# Designing a minibinder for MxaH

The target is the MxaH protein from Phyllobacteriaceae.

Target sequence: MCMILAARLQLAFTLALTLTLAACEEEPESEEALRPAVQANEGRTISQKRWLDLNEPTTPELWLASREAGTDLAPSAPDVEAFRDLLARAERRYTETPRMIANRAVQLEEMLADRGIDENARQVIKGLTEAGADDKGRGFGETAQHYFNARANGASREEGLRLIQRPEGKTLR

Starting binder: NKQEIIERLEWYIKKQEEFLSRNIAEYEEHLKKGGKLTAEQKKDYKSYKKSYKHYQWLKKQLKELQ

Computed backbone of the complex, before any changes:
Amino acid sequence: MCMILAARLQLAFTLALTLTLAACEEEPESEEALRPAVQANEGRTISQKRWLDLNEPTTPELWLASREAGTDLAPSAPDVEAFRDLLARAERRYTETPRMIANRAVQLEEMLADRGIDENARQVIKGLTEAGADDKGRGFGETAQHYFNARANGASREEGLRLIQRPEGKTLR
Amino acid sequence: NKQEIIERLEWYIKKQEEFLSRNIAEYEEHLKKGGKLTAEQKKDYKSYKKSYKHYQWLKKQLKELQ
């Protein structure tokens, strides 16, 4: 009984991660998205920003580098350039903009930390970009969630990255 | 541990709903003010709305298992 219930819950969790992009054909007309009642960046320095808003003038690479450093960096800093190059590679592999890749990577870092897993946004973006080669049509967010699920269930970083490399069209149903 | 698995799924769904709803609301506020989205932003917006609906559905399914 316990194994059957656990298997069904894991299946539902896996199905949720795999089906989020494909299952819903139409949006409900009255689906109420939560308003941004949570203040994203009121008065925060670059390194303290919690999220890059749509109209945010701070670049994703400057934000990520400053956040990692724990202090605001100059736009010309070497770590800012490194993140710019990393995000450019990620954008070539995934459908999202660099801003959304950065936002998602920071979310993943926080979720991993909540589970006692020490992997920062740089490591997340680098791993998913290197492991997700030629992952046609896939989103960074979808891939990040598959990776998180593996790690949260006990996979090492290496194992989790290997799981997201699965070829398209041959996945187990 | 079944209770622990359920709690982890609920926590995970909540994290996804928070991320998606914040992003969706930001795009909708921008559009309400007469702003335009780039082609890439439109893809993000559409994808996030679909994902949000799916997480709401999963939350309902998880409730029914309890």
């Amino acid at each position: 009984m316990c194994m059957i219930l656990a298997a069904r819950l894991q299946l539902a969790f896996t199905l949720a991660l795999t089906l989020t992009l494909a299952a819903c054909e139409e949006e409900p007309e009255s689906e109420e998205a939560l308003r941004p009642a949570v203040q994203a960046n009121e008065g925060r320095t670059i390194s303290q920003k919690r999220w890059l808003d749509l109209n945010e003038p701070t670049t994703p690479e400057l934000w990520l580098a400053s956040r990692e450093a724990g202090t605001d960096l100059a736009p010309s800093a070497p770590d800012v350039e490194a993140f710019r190059d990393l995000l450019a590679r990620a954008e070539r592999r995934y459908t999202e903009t660099p801003r959304m890749i950065a936002n998602r990577a920071v979310q993943l870092e926080e979720m991993l930390a909540d589970r006692g897993i020490d992997e920062n946004a740089r490591q997340v973006i680098k791993g998913l970009t290197e492991a997700g080669a030629d992952d046609k049509g896939r989103g960074f967010g979808e891939t990040a969630q598959h990776y998180f699920n593996a790690r949260a269930n006990g996979a090492s970083r290496e194992e989790g990255l290997r799981l997201i490399q699965r070829p398209e069209g041959k996945t187990l149903r | 541990n079944k209770q622990e698995i359920i709690e982890r799924l609920e926590w995970y769904i909540k994290k996804q709903e928070e991320f998606l709803s914040r992003n969706i609301a930001e795009y909708e506020e921008h559009l309400k003010k007469g702003g335009k989205l780039t082609a890439e932003q439109k893809k993000d917006y559409k994808s996030y709305k679909k994902s949000y609906k799916h997480y709401q559905w999963l939350k309902k399914q998880l409730k029914e298992l309890q």

All structures and outcomes here are computed by a model, and none has been tested in the laboratory.

1. We change the binder by Asp44→Tyr, Gln56→Asn and Leu58→Tyr, and predicted affinity falls sharply. In the second helix, Asp44 originally rests against target Met100 and Leu58 against target Ala16, while Gln56 has no stable partner. The model can no longer place the binder reliably. The bulky tyrosines may crowd the interface, but we cannot single out a cause.

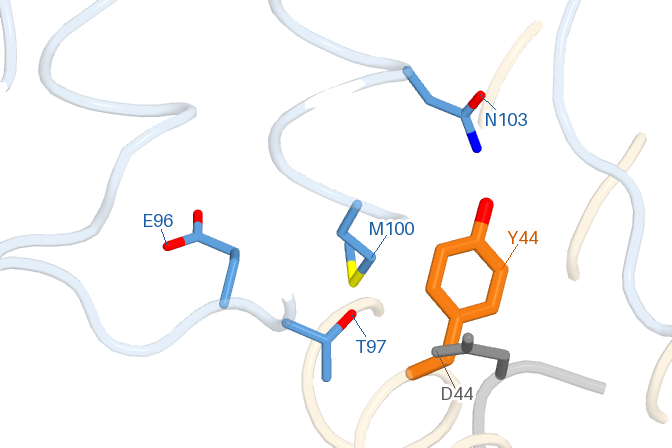
Asp44→Tyr near target Glu96, Thr97, Met100 and Asn103, with the old side chain gray, the new one orange and target residues blue. Only one of the repeated predictions is pictured each time, with dashes for its possible hydrogen bonds; the text follows the consensus of the predictions, so the two can differ.

2. Ser47→Gly, in the second helix, gives a poorer predicted binder. Neither residue holds a lasting contact, but binder Tyr27 loses its hydrogen bond to target Arg99. Glycine's flexibility may loosen the helix. We keep the starting sequence as the working design.

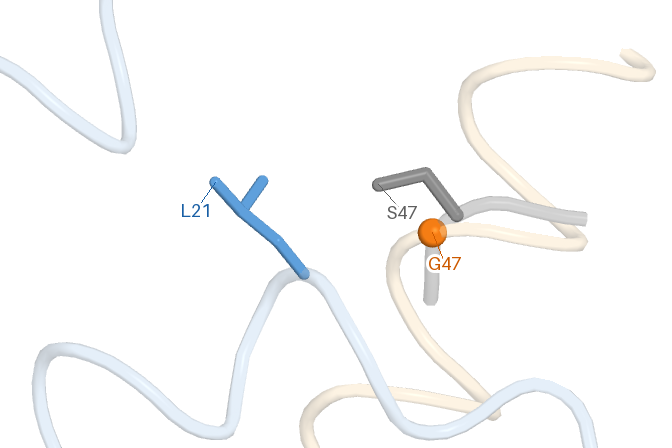
Ser47→Gly with target Leu21.

3. With Ile5→Ala, predicted affinity increases. Early in the first helix, isoleucine grazes target Leu9, whereas alanine has no regular partner. The binder shifts, drawing its Arg8 away from target Arg115, so relief of charge repulsion may contribute. This becomes the working design.

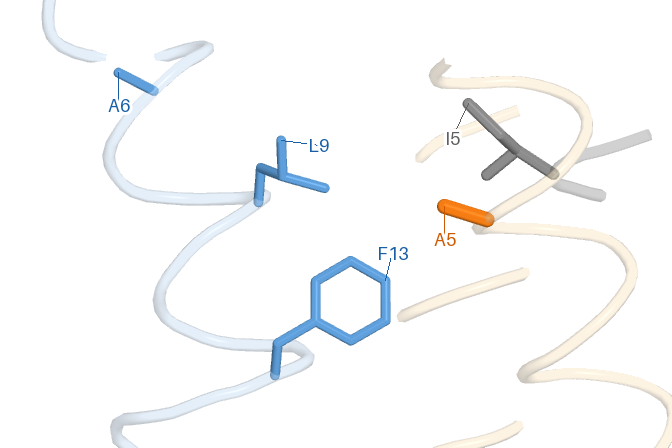
Ile5→Ala with target Ala6, Leu9 and Phe13.

4. Arg8→Ala, Leu9→Ala, Lys15→Gly and Phe19→Asp together bring a large predicted loss. Before these first-helix changes, Arg8 meets target Ala152 and Asn153, Leu9 brushes Gln145, Lys15 leans on Met111, and Phe19 lies across Asn103, Arg104 and Gln107. Afterward, no dependable binding arrangement emerges. Stripping away so much contact surface is a plausible cause, though no single change can be blamed.

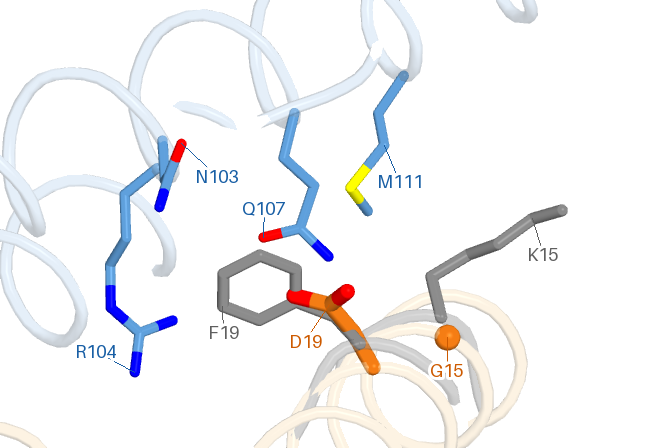
Phe19→Asp and Lys15→Gly, laid onto the earlier pose, with target Asn103, Arg104, Gln107 and Met111.

5. Next is Arg8→Glu alone, and predicted affinity decreases. Arginine sits against target Ala152 and hydrogen-bonds to Asn153; glutamate instead forms a salt bridge with target Arg115. As the binder moves, it gains polar contacts elsewhere, but its Leu37 leaves target Leu54. Complementary charges are evidently not enough in this setting.

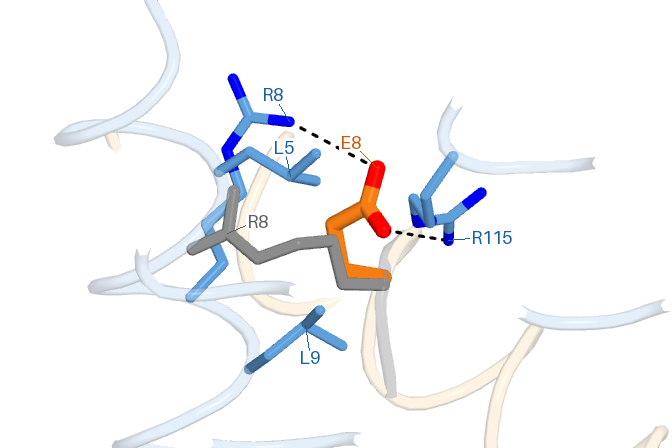
Arg8→Glu with target Leu5, Arg8, Leu9 and Arg115, the old binder laid onto the new pose.

6. The combination Arg8→Lys, Leu9→Glu, Glu18→Asp and Lys49→Glu is less likely to bind, by the model. Lys8 hydrogen-bonds to the backbone of target Ala152, replacing arginine's bond to Asn153. Glu9 bonds to target Gln145 and Asn149, and Asp18 skims target Ser30. Position 49, however, loses its salt bridge to target Glu27, which may help outweigh the new bonds.

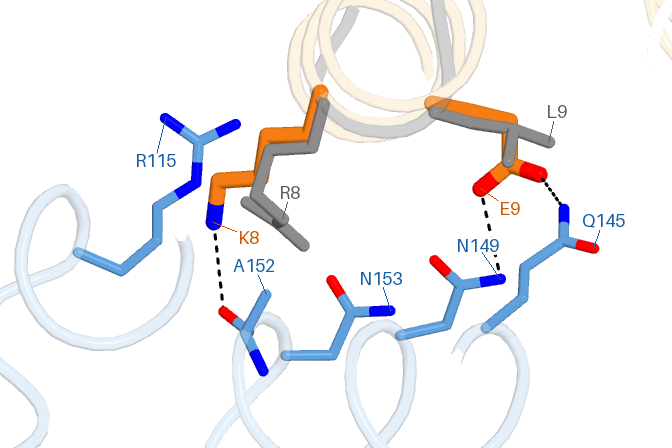
Arg8→Lys and Leu9→Glu with target Arg115, Gln145, Asn149, Ala152 and Asn153, the old binder laid onto the new pose.

7. Glu26→Gln yields a predicted gain. This first-helix glutamate sits beside another negative charge, target Asp53. Glutamine keeps the hydrogen bond to the target's Leu54 backbone, adds one to Asp53 and reaches Pro36. A neutral amide of similar size probably turns repulsion into attraction. We carry it forward.

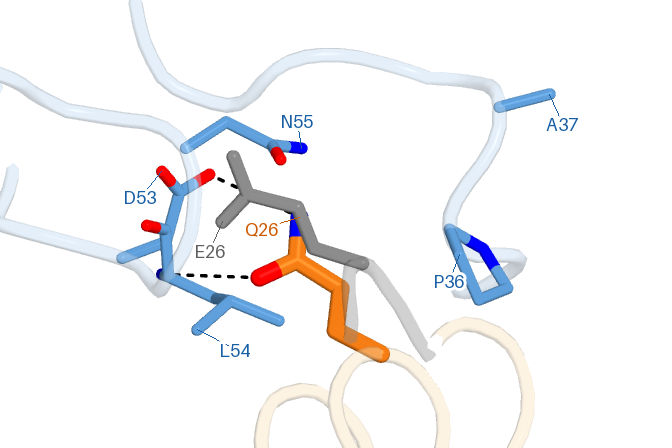
Glu26→Gln with target Pro36, Ala37, Asp53, Leu54 and Asn55.

8. After Gln16→Glu, Asn23→Gln, Gln26→Pro and Tyr52→Leu, predicted affinity is about the same. Glu16 trades hydrogen bonds with target Arg104 and Gln107 for a salt bridge to Arg104, and Gln23 gains a bond to target Asn103. Proline gives up both hydrogen bonds at position 26, while position 52 still has no consistent partner. Gains and losses may cancel, and the working design stands.

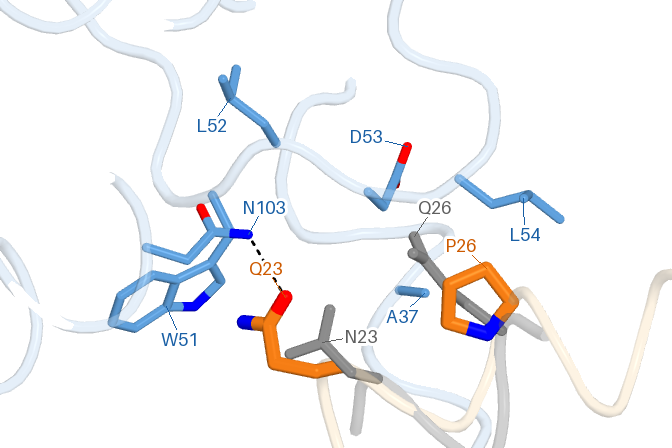
Gln26→Pro and Asn23→Gln with target Trp51, Asp53, Leu54 and Asn103, the old binder laid onto the new pose.

9. Asn23→Phe, Ser51→Asp and His54→Phe make a better predicted binder. Where Asn23 only grazes target Trp51 and Asp53, phenylalanine lies against Trp51 and Asn103. Position 51 exchanges a hydrogen bond to target Arg104 for a salt bridge, though it now sits near the negative Glu96. Position 54 loses its hydrogen bond to target Gln145. Aromatic packing and charge pairing may both help, and all three changes enter the working design.

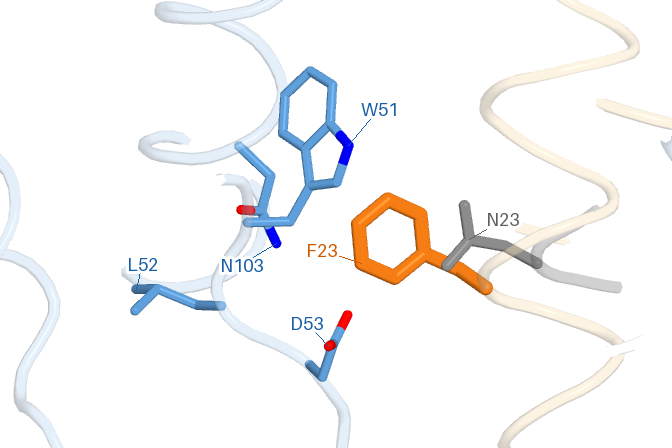
Asn23→Phe with target Trp51, Leu52, Asp53 and Asn103.

10. With Asn1→Ser, Arg8→Glu, Arg22→Tyr and Ser47→Thr, predicted affinity rises. Tyr22 lies against target Trp51 and Asp53, replacing arginine's salt bridge to Asp53 with a hydrogen bond. Glu8 again leaves target Ala152 and Asn153 and pairs with Arg115. Thr47 keeps the contact that serine by now makes with target Met100, and position 1 stays free. We adopt all four. Since Arg8→Glu alone was a predicted loss in design 5, either its effect depends on context or the other changes compensate.

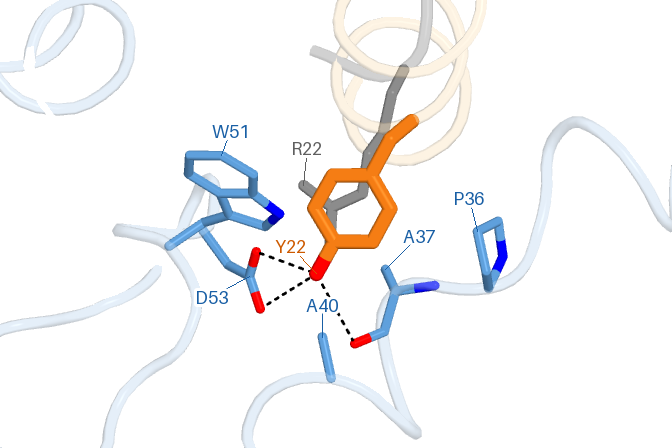
Arg22→Tyr with target Pro36, Ala37, Ala40, Trp51 and Asp53.

11. Lys2→Phe, Ile6→Val and Thr47→Ser lower predicted affinity. Positions 2 and 6, previously without stable partners, now reach target Leu15, the valine only lightly. Serine still meets target Met100. The binder shifts and even gains salt bridges, so the contacts do not explain the decline.

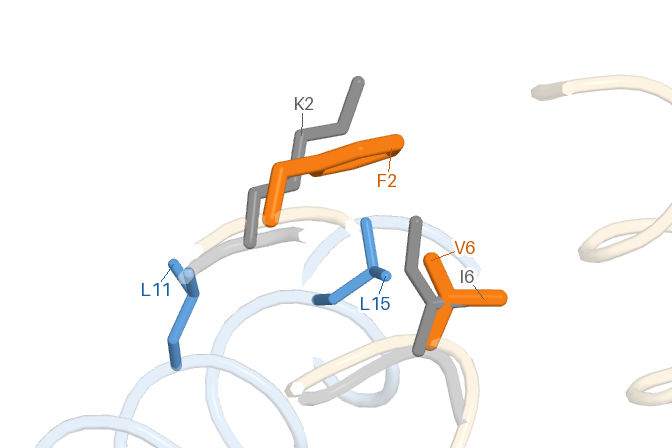
Lys2→Phe and Ile6→Val with target Leu11 and Leu15, the old binder laid onto the new pose.

12. Glu4→Ala leaves predicted affinity essentially unchanged. Near the start of the first helix, neither side chain engages the target consistently, so this charge seems dispensable. We retain glutamate.

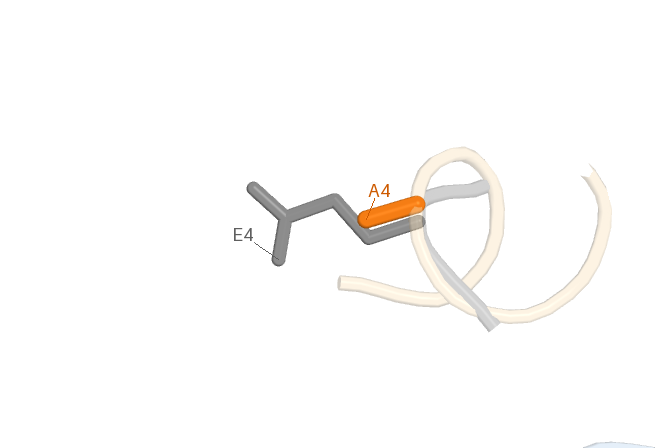
Glu4→Ala, the old binder laid onto the new pose, with no target residue close enough to draw.

13. Leu58→Ala is about as likely to bind, by the model. Leu58 no longer has its original contact with target Ala16, and alanine finds no partner either. Neighboring binder Trp57 picks up Ala16, without evident benefit. The leucine stays.

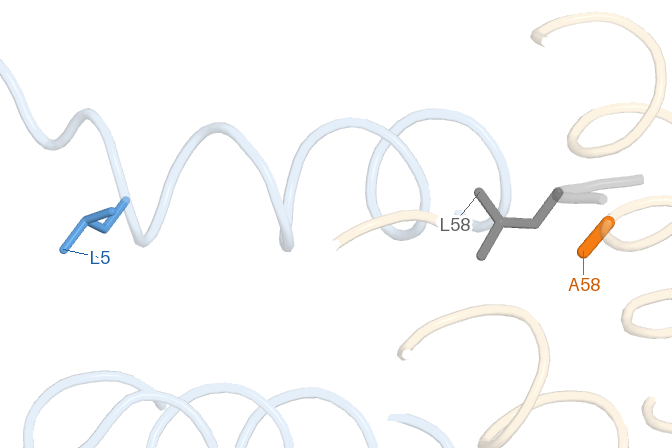
Leu58→Ala with target Leu5.

14. For Lys43→His, the result is a predicted loss. This second-helix lysine hydrogen-bonds to the backbone of target Thr95; histidine only rests against that residue, perhaps because it is shorter and less flexible. Despite new contacts elsewhere, the shifted binder also separates its Thr47 from target Met100 and its Leu37 from target Leu54.

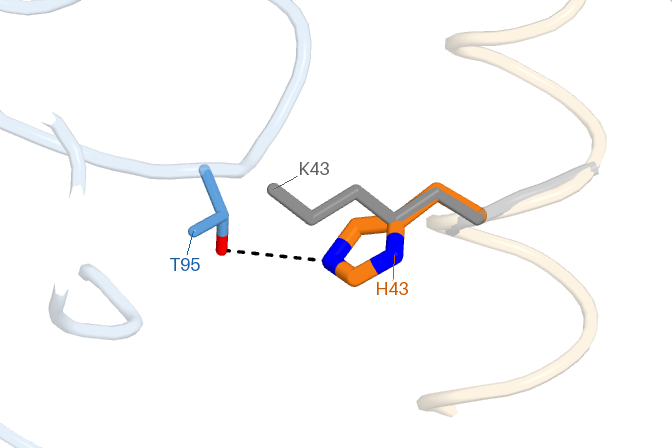
Lys43→His with target Thr95, the old binder laid onto the new pose.

15. Glu7→Lys, Leu9→Ala and Asp44→Glu produce a comparable predicted binder. Positions 7 and 9 lack steady partners before and after. The longer Glu44 preserves the contacts with target Thr97 and Met100 and adds a salt bridge to Arg99. Other contacts rearrange, with binder Leu37 leaving target Leu54, which may offset the bridge. We keep the working design.

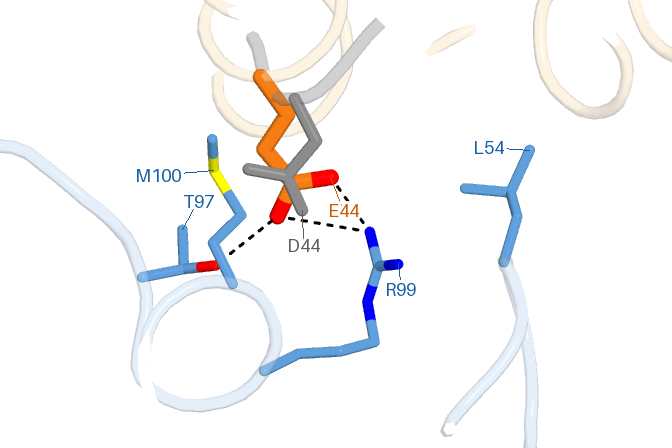
Asp44→Glu with target Leu54, Thr97, Arg99 and Met100.

16. With Lys32→Ala, predicted affinity holds about level. Late in the first helix, neither residue maintains a target contact, so there is apparently little to gain or lose. We leave lysine in place.

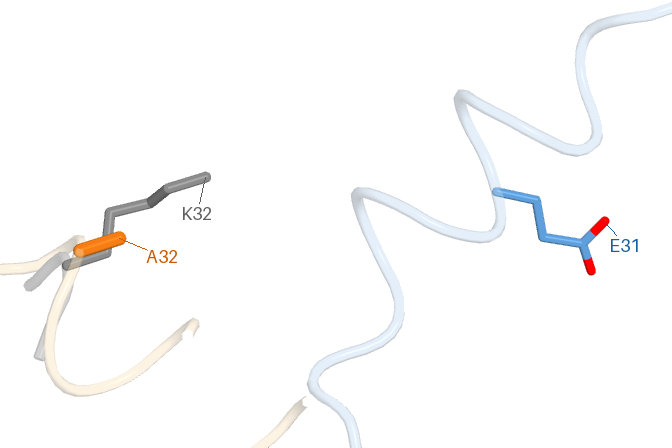
Lys32→Ala with target Glu31.

17. Ala25→Lys, Asp51→Glu, Leu58→Ala and Gln66→Ser give a poorer predicted binder. Lys25 newly brushes target Arg35 and Ala37, Ala58 meets target Phe13, and position 66 remains free. Glu51 keeps the salt bridge to target Arg104 and escapes Glu96, but binder Leu37 loses target Leu54. Leu58→Ala was neutral alone, which points toward the other changes or their combination.

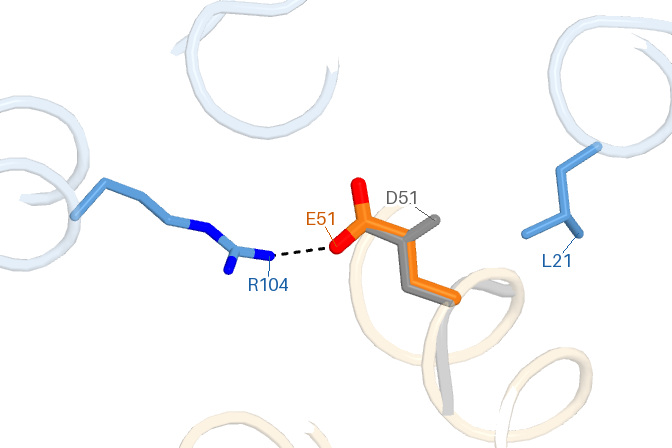
Asp51→Glu with target Leu21 and Arg104, the old binder laid onto the new pose.

The best overall is design 10, a far better predicted binder than the start, with a confidently modelled interface. It carries Asn1→Ser, Ile5→Ala, Arg8→Glu, Arg22→Tyr, Asn23→Phe, Glu26→Gln, Ser47→Thr, Ser51→Asp and His54→Phe.

Final binder: SKQEAIEELEWYIKKQEEFLSYFIAQYEEHLKKGGKLTAEQKKDYKTYKKDYKFYQWLKKQLKELQ

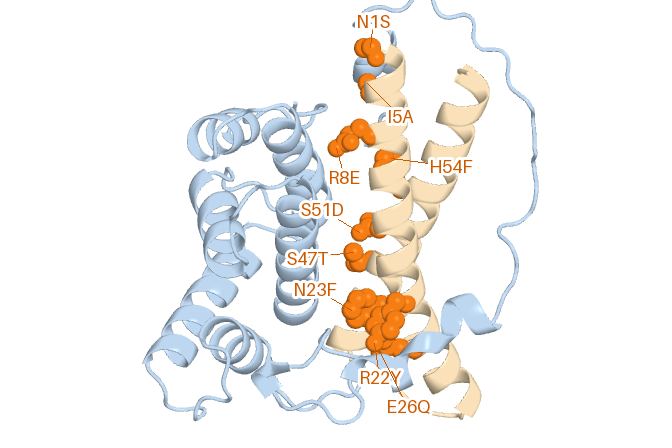
The final complex, with the target pale blue, the binder pale orange and side chains that differ from the start as orange spheres.

So what does MxaH want from a binder? The predictions favor an aromatic face on the first helix. Binder Trp11 and Tyr12 cover target Met111 and Phe148, while Phe19, Tyr22 and Phe23 gather around target Trp51. Beside them, a neutral hydrogen-bonding side chain at position 26 suits target Asp53, and binder Tyr27, His30, Leu37 and Gln41 surround target Leu54.

On the second helix, the predictions favor lysine at 43 for the target's Thr95 backbone, an acid of either length at 44 by target Thr97, and Thr47 and Tyr48 against target Met100. Binder Asp51 and Glu8 pair with target Arg104 and Arg115, though both were adopted only alongside other changes. Binder positions 4, 32 and 58 tolerate alanine, and position 5 favors it over isoleucine.

The predictions argue against a negative charge facing target Asp53, glycine at binder position 47, histidine at 43, and stripping several first-helix contacts at once. They also caution against judging a change by a new salt bridge alone, since the rest of the interface can move in response.